Antibody Fv variants against cytochrome C biogenesis protein CcdA

The target is cytochrome C biogenesis protein CcdA: MLENYLQVITTTENKDTAEEIAQKIVAKRLAACVQIVGPIISTYWWHNKIEKIEEWLCLIKTKKELYSELESTIIEMHPYEVPEVIALPLVTGSKDYLKWLEDNTDNKK

The starting Fv, with heavy (HC) and light (LC) chains each numbered sequentially: VH: EVQLVQSGAEVKKPGASVKVSCKASGYTKTLKIIHWVRQAPGQGLEWIGYIRPGLEKITYRRKFQGRVTMTADTSTSTVYMELSSLRSEDTAVYYCARFTGGPYVPKESYWGQGTLVTVSS VL: DVQVTQSPSSLSASVGDRVTITCRSSQSLQSGYRRNYLSWYLHKPGKAPQLLIYEVSYRASGVPDRFSGSGSGTDFTLTISSLQPEDFATYYCQQDDDLLLTFGQGTKVEIK

A model of the two together, with the target as the first chain:
Amino acid sequence: MLENYLQVITTTENKDTAEEIAQKIVAKRLAACVQIVGPIISTYWWHNKIEKIEEWLCLIKTKKELYSELESTIIEMHPYEVPEVIALPLVTGSKDYLKWLEDNTDNKK
Amino acid sequence: EVQLVQSGAEVKKPGASVKVSCKASGYTKTLKIIHWVRQAPGQGLEWIGYIRPGLEKITYRRKFQGRVTMTADTSTSTVYMELSSLRSEDTAVYYCARFTGGPYVPKESYWGQGTLVTVSS
Amino acid sequence: DVQVTQSPSSLSASVGDRVTITCRSSQSLQSGYRRNYLSWYLHKPGKAPQLLIYEVSYRASGVPDRFSGSGSGTDFTLTISSLQPEDFATYYCQQDDDLLLTFGQGTKVEIK
Repeated sequence: MLENYLQVITTTENKDTAEEIAQKIVAKRLAACVQIVGPIISTYWWHNKIEKIEEWLCLIKTKKELYSELESTIIEMHPYEVPEVIALPLVTGSKDYLKWLEDNTDNKK
Repeated sequence: EVQLVQSGAEVKKPGASVKVSCKASGYTKTLKIIHWVRQAPGQGLEWIGYIRPGLEKITYRRKFQGRVTMTADTSTSTVYMELSSLRSEDTAVYYCARFTGGPYVPKESYWGQGTLVTVSS
Repeated sequence: DVQVTQSPSSLSASVGDRVTITCRSSQSLQSGYRRNYLSWYLHKPGKAPQLLIYEVSYRASGVPDRFSGSGSGTDFTLTISSLQPEDFATYYCQQDDDLLLTFGQGTKVEIK
């Protein structure tokens, strides 16, 4: 029961793209909420050097059963060729919040 | 390998419209973002606009606003560009193009073979 | 709107020559850790444009070492260290400002 909920993470190059993705997935009821944090600094190897770029982080609250459709929808919208789309399980949460999350996402059963 | 295959050459009269298709094939069946670029004889490359089917978002260069319409059929991995009220200066080779976007991977560009549109009086 | 201006409009050169083409952007798109999506393309009649350089200085896949890019701010350069017969073409710089593309007017490299 407690492993039915996920926080999904994706990142974008600019805030407007993060907001467009957030709007679409909430409107489709694929996510209950999207929190946008930015700018963040991503550090990674690029052409044999360590590079830093500015990105915006989307923290997406959803149900496990919606993940496949959510991932496909994000990938279709995402301007990156290889976008980060990863999921973390919600190990636990407050009862009222988890109920709100359930009530505000698509019930495709 | 990604390929973009465009419809064939067209000859049009001033005032008519032309609709050029661009079909994606290979491993990159997801359209993501398709740009349209043209080159008139003796001129440089000129960007027309883009379509993002996944966001249902379209942007036209201001010069073309009101005369260009872009559409997509994601089931066939095809985009269309229609240019109306054609003038002789619209004679050009029209290209569709897809670029790999964002960081984390090397940039690639995939261009259609080009479609010659001739507008003659 | 970002404007991009190339120099020269054309040049004549021989095989083996070093060729330098410049590109000036009307405003800098690089700020802090934001990437600059300035690219260089080669275009021959009857063929689609070919990507040479992306993000100012990185060679695209399959592009020979004789092509290099440099620059920062508003001023960018494409260099061909030793011109080859296949390099006679028109070269374009392209700025990408959040998917809004601007091409320079082109530089035609002709055989002397």

All structures and effects described here are model predictions, with no experimental test behind them.

The first mutant is HC T100Y + P103L + Y104I, in CDR-H3. At the start, HC T100 rests on target E81, HC P103 on target I53 and Y80, and HC Y104 on target Y44, I53, E55 and Y80, with a hydrogen bond to E55. The combination is predicted to diminish binding. The leucine adds target Y44, but the isoleucine touches only target Y44 and V82. Losing the broad aromatic ring is a plausible cause, though the swaps cannot be judged separately. The starting Fv remains the baseline.

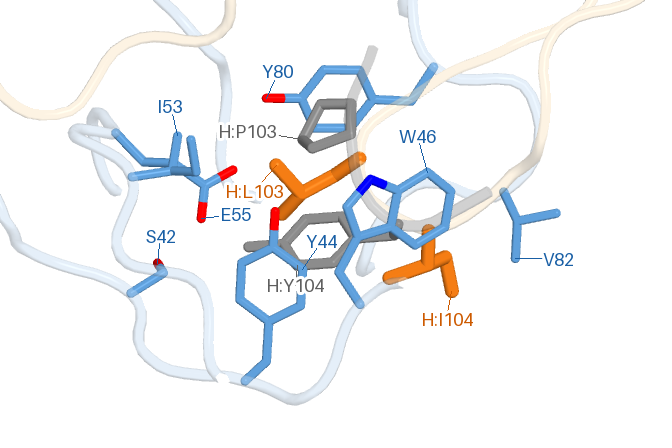
HC Y104I + P103L near target Y44, I53, E55 and Y80, with old side chains gray, new ones orange and target residues blue. These views use one predicted model apiece and draw its polar contacts as dashes; the description keeps to bonds found in a majority of the models.

LC Y54F removes a framework hydroxyl that hydrogen-bonds to target H47. The modelled interaction gets weaker, and the swap is dropped. The phenylalanine lies against target W46, while LC R35 loses that residue and HC Y104 loses target I53. This suggests that a polar partner for H47 is worth more than the new ring contact.

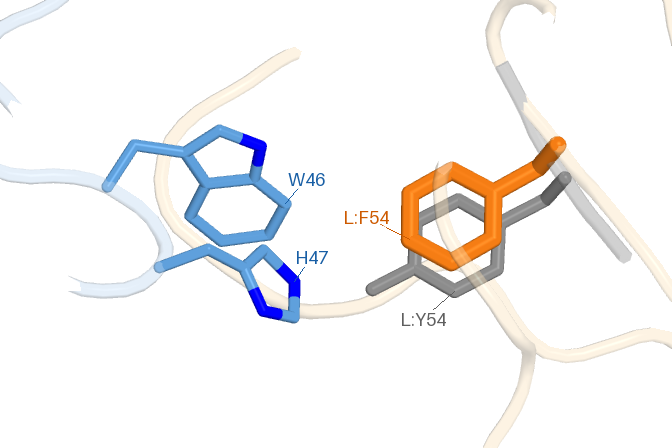
LC Y54F beside target W46 and H47.

HC G102Y puts a ring on a CDR-H3 glycine that only grazes target P79 and Y80. Predicted binding is essentially unchanged, so the glycine stays. The tyrosine meets target Y80 and contacts form elsewhere, but the backbone hydrogen bond from HC G101 to target E81 and the salt bridge from HC R52 to target E20 disappear. Gains and losses probably cancel.

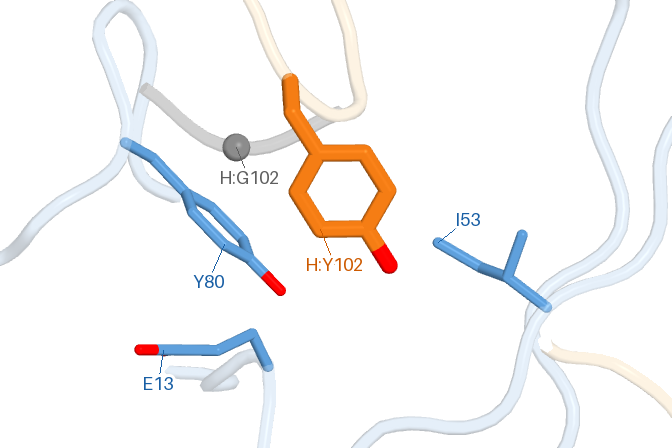
HC G102Y with target E13, I53 and Y80.

HC G101I replaces the neighboring glycine, whose backbone pairs with that of target E81. This swap is predicted to diminish binding and is set aside. The backbone bond survives and the isoleucine reaches target Y80, but HC R52 shifts from target E20 and M77 to E13 and T17. A side chain that branches so near the backbone may disturb how the loops sit.

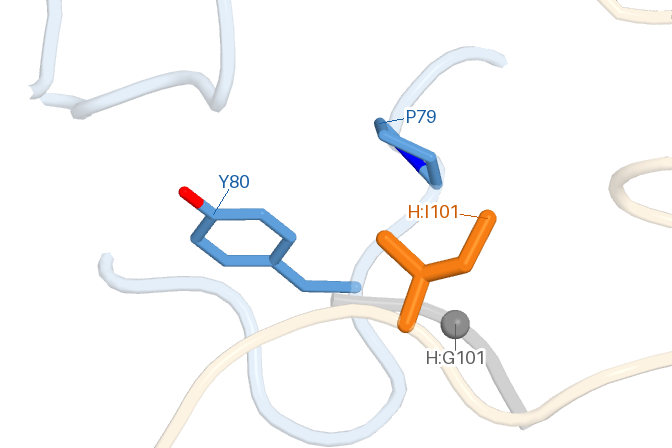
HC G101I next to target P79 and Y80.

LC L99F changes a CDR-L3 leucine that has no lasting contact with the target. The modelled interaction gets stronger, and this mutant becomes the baseline. The phenylalanine takes over from HC I33 against target P79. Aromatic faces pair well with proline rings, and the larger side chain probably spans a gap that leucine cannot.

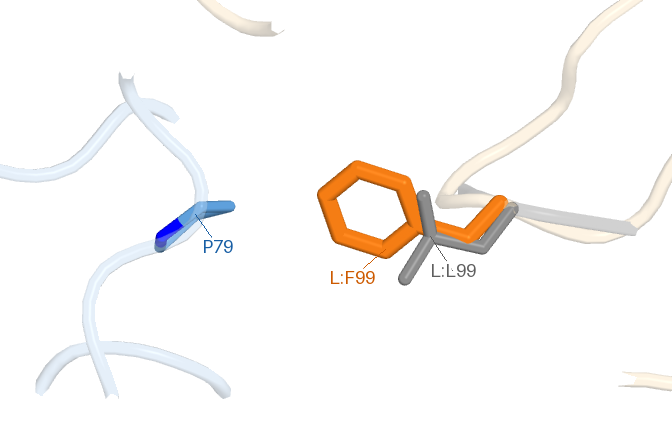
LC L99F and target P79.

HC Y104F removes the hydroxyl from a ring that now touches target Y44, E55 and Y80 and hydrogen-bonds to E55. Computed binding holds steady, and the tyrosine is retained. Phenylalanine gives up E55 but keeps Y44 and Y80, so the ring appears to matter more than the hydrogen bond.

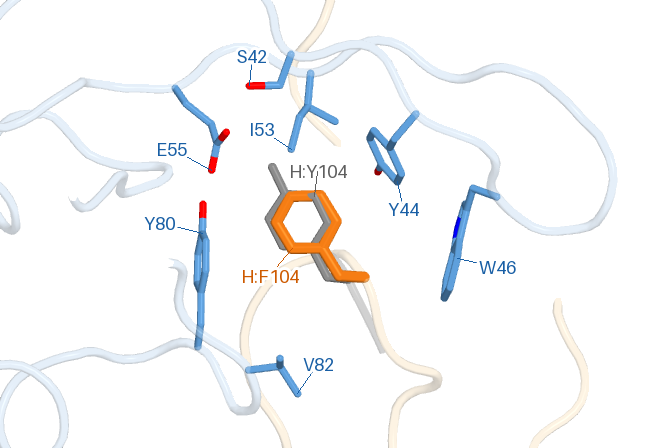
HC Y104F among target Y44, E55 and Y80.

The next mutant is HC G54R + HC P103L + LC R35V. In the baseline, HC G54 in CDR-H2 brushes target E76 and M77, HC P103 sits on target I53 and Y80, and LC R35 in CDR-L1 touches target I53 and hydrogen-bonds to Y44. The modelled interaction gets much weaker, and none of the swaps is kept. The new arginine forms a salt bridge with target E76 and the leucine keeps the proline's partners, but the valine cannot bond to Y44, and HC G101 loses its backbone bond to target E81. Both mutants containing HC P103L fare worse, hinting that proline shapes the loop, but neither isolates it.

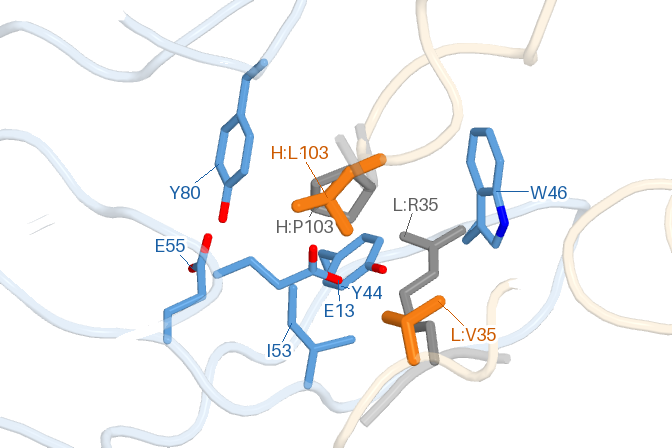
HC P103L + LC R35V around target Y44, I53 and Y80.

HC R52S shortens a CDR-H2 arginine that forms a salt bridge with target E20 and a hydrogen bond to the M77 backbone. There is little change in predicted binding, and the baseline stands. Serine makes no stable contact, so the arginine seems to contribute little overall, perhaps because HC K57 can also pair with target E20.

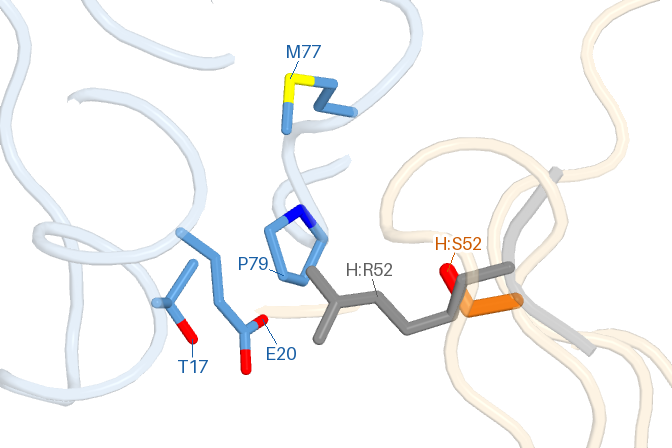
HC R52S near target T17, E20, M77 and P79.

HC R52F + HC P106D + LC R34K changes that same arginine, a CDR-H3 proline resting on target W46, and a CDR-L1 arginine currently hydrogen-bonded to target N14. Together they are predicted to boost binding, and all three enter the baseline. HC F52 lies across target M77, H78 and P79, and LC K34 forms a salt bridge with target E54. HC D106 keeps target W46 and replaces LC Y54 as the hydrogen-bond partner of target H47. Fuller coverage around P79 and the new bond to H47 are both plausible sources of the gain.

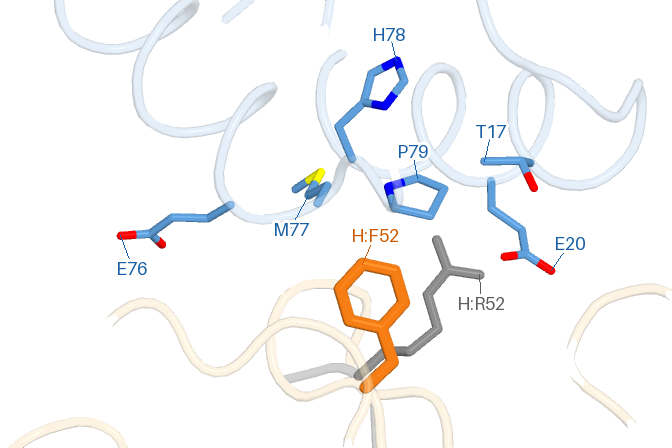
HC R52F with target E20, M77, H78 and P79.

HC E56D shortens the CDR-H2 acid paired with target K24. The modelled interaction is about as strong as before, and glutamate stays. Aspartate makes the same salt bridge, suggesting that either length will serve.

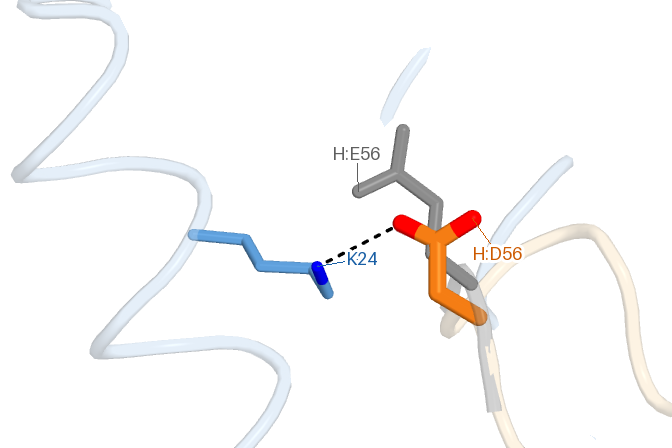
HC E56D beside target K24.

HC G101R adds a long, charged side chain where the backbone bonds to target E81. Predicted binding stays level, and the swap is not adopted. The backbone bond persists and the arginine pairs with target E13, while HC Y104 loses its hydrogen bond to target E55. The new salt bridge may only just repay the cost of ordering a flexible side chain.

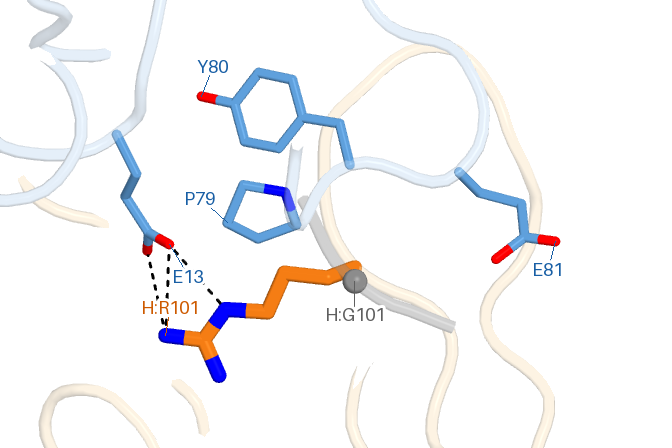
HC G101R with target E13, P79, Y80 and E81.

HC G101H places histidine at the same glycine opposite target E81. Again the modelled interaction hardly moves, leaving the baseline as it is. Histidine preserves the backbone bond and adds no contact of its own. Since arginine also fits, the trouble with isoleucine is more likely its branched, nonpolar character than its size.

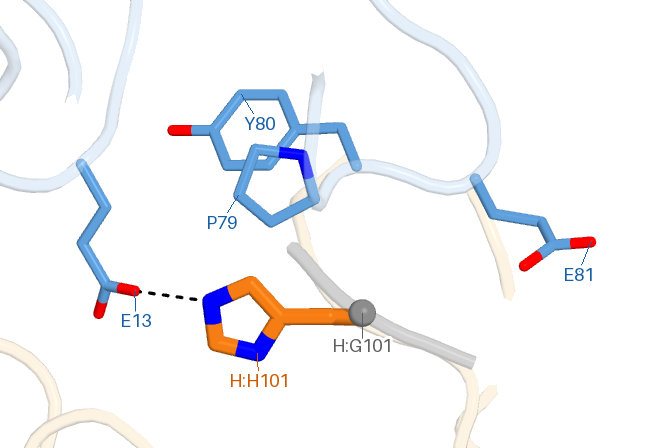
HC G101H near target E13, P79, Y80 and E81.

LC Y58R replaces a CDR-L2 ring that leans on target H47. The swap is predicted to be neutral for binding and is not carried forward. Arginine forms a salt bridge with target E51 instead, and HC D106 loses contact with target W46, in what looks like an even trade.

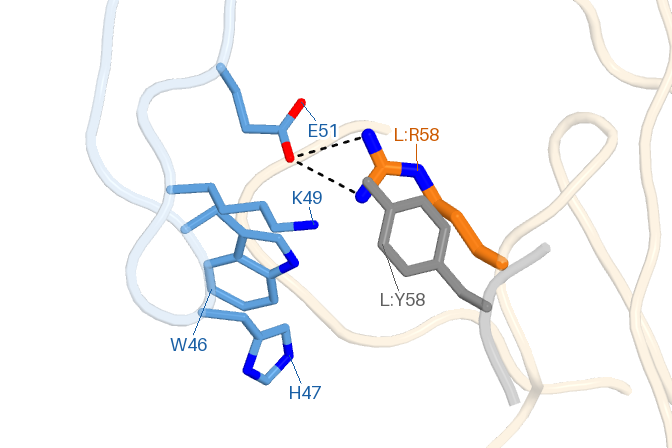
LC Y58R among target W46, H47, K49 and E51.

HC E56D + HC G101R + LC L38F revisits the partners of target K24 and E81 and changes a CDR-L1 leucine with no persistent target contact. Computed binding remains about the same, as does the baseline. The aspartate holds target K24, the arginine keeps the backbone bond and reaches target E13 and P79, and the phenylalanine stays off the target. Two individually neutral swaps seem to gain nothing in this combination.

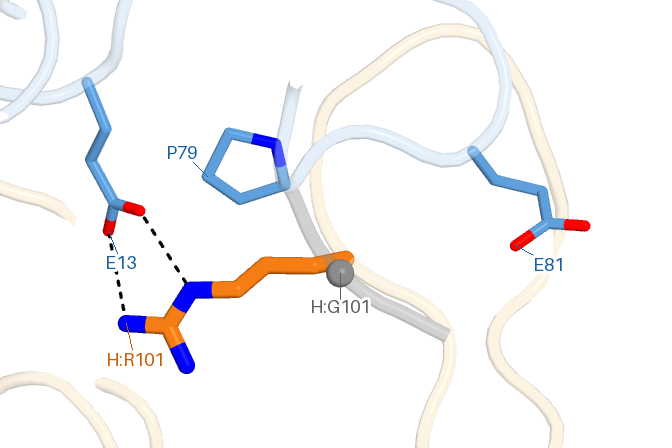
HC G101R beside target E13, P79 and E81.

LC K34R restores the original arginine where lysine touches target E54 and forms a salt bridge with it. The modelled interaction is comparable, so lysine stays. Arginine makes the same contacts, which implies that the earlier triple mutant owes its gain to HC R52F, HC P106D or both.

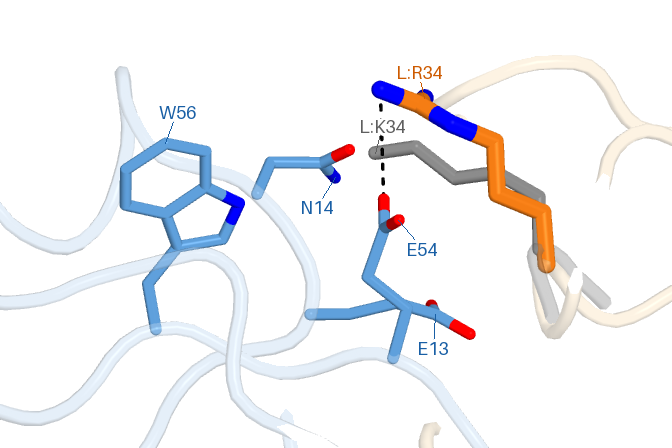
LC K34R with target E13, N14, E54 and W56.

The best design, predicted to bind more strongly than the start and with a confidently modelled interface, carries HC R52F + HC P106D + LC R34K + LC L99F: VH: EVQLVQSGAEVKKPGASVKVSCKASGYTKTLKIIHWVRQAPGQGLEWIGYIFPGLEKITYRRKFQGRVTMTADTSTSTVYMELSSLRSEDTAVYYCARFTGGPYVDKESYWGQGTLVTVSS VL: DVQVTQSPSSLSASVGDRVTITCRSSQSLQSGYKRNYLSWYLHKPGKAPQLLIYEVSYRASGVPDRFSGSGSGTDFTLTISSLQPEDFATYYCQQDDDFLLTFGQGTKVEIK

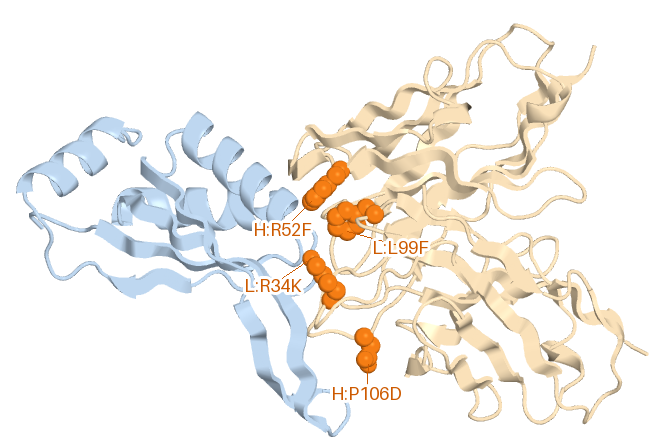
The final complex, with the target pale blue, the Fv pale orange and side chains that differ from the start as orange spheres.

Against this target, the predictions favor aromatic rings around target P79: phenylalanine at LC 99, which helps by itself, and possibly at HC 52, where it appears only in combination. They also favor a hydrogen-bond partner for target H47, whether LC Y54 or HC D106, and tyrosine or phenylalanine at HC 104 against target Y44. Other contacts run from start to finish without being varied, including HC K32 to the target backbone at I75, H78 and Y80, HC R98 to target E81, and LC Y33 along the target strand from K52 to E54.

Either acid suits HC 56 opposite target K24, and either lysine or arginine suits LC 34 opposite target E54. HC 101 meets target E81 through its backbone and accepts glycine, arginine or histidine. Extra salt bridges to target E13 or E51 bring no predicted benefit. The models argue against isoleucine at HC 101 and against removing the LC Y54 hydroxyl while target H47 has no other bonding partner. HC P103L, HC Y104I and LC R35V also deserve caution, although the evidence against them comes only from combined swaps.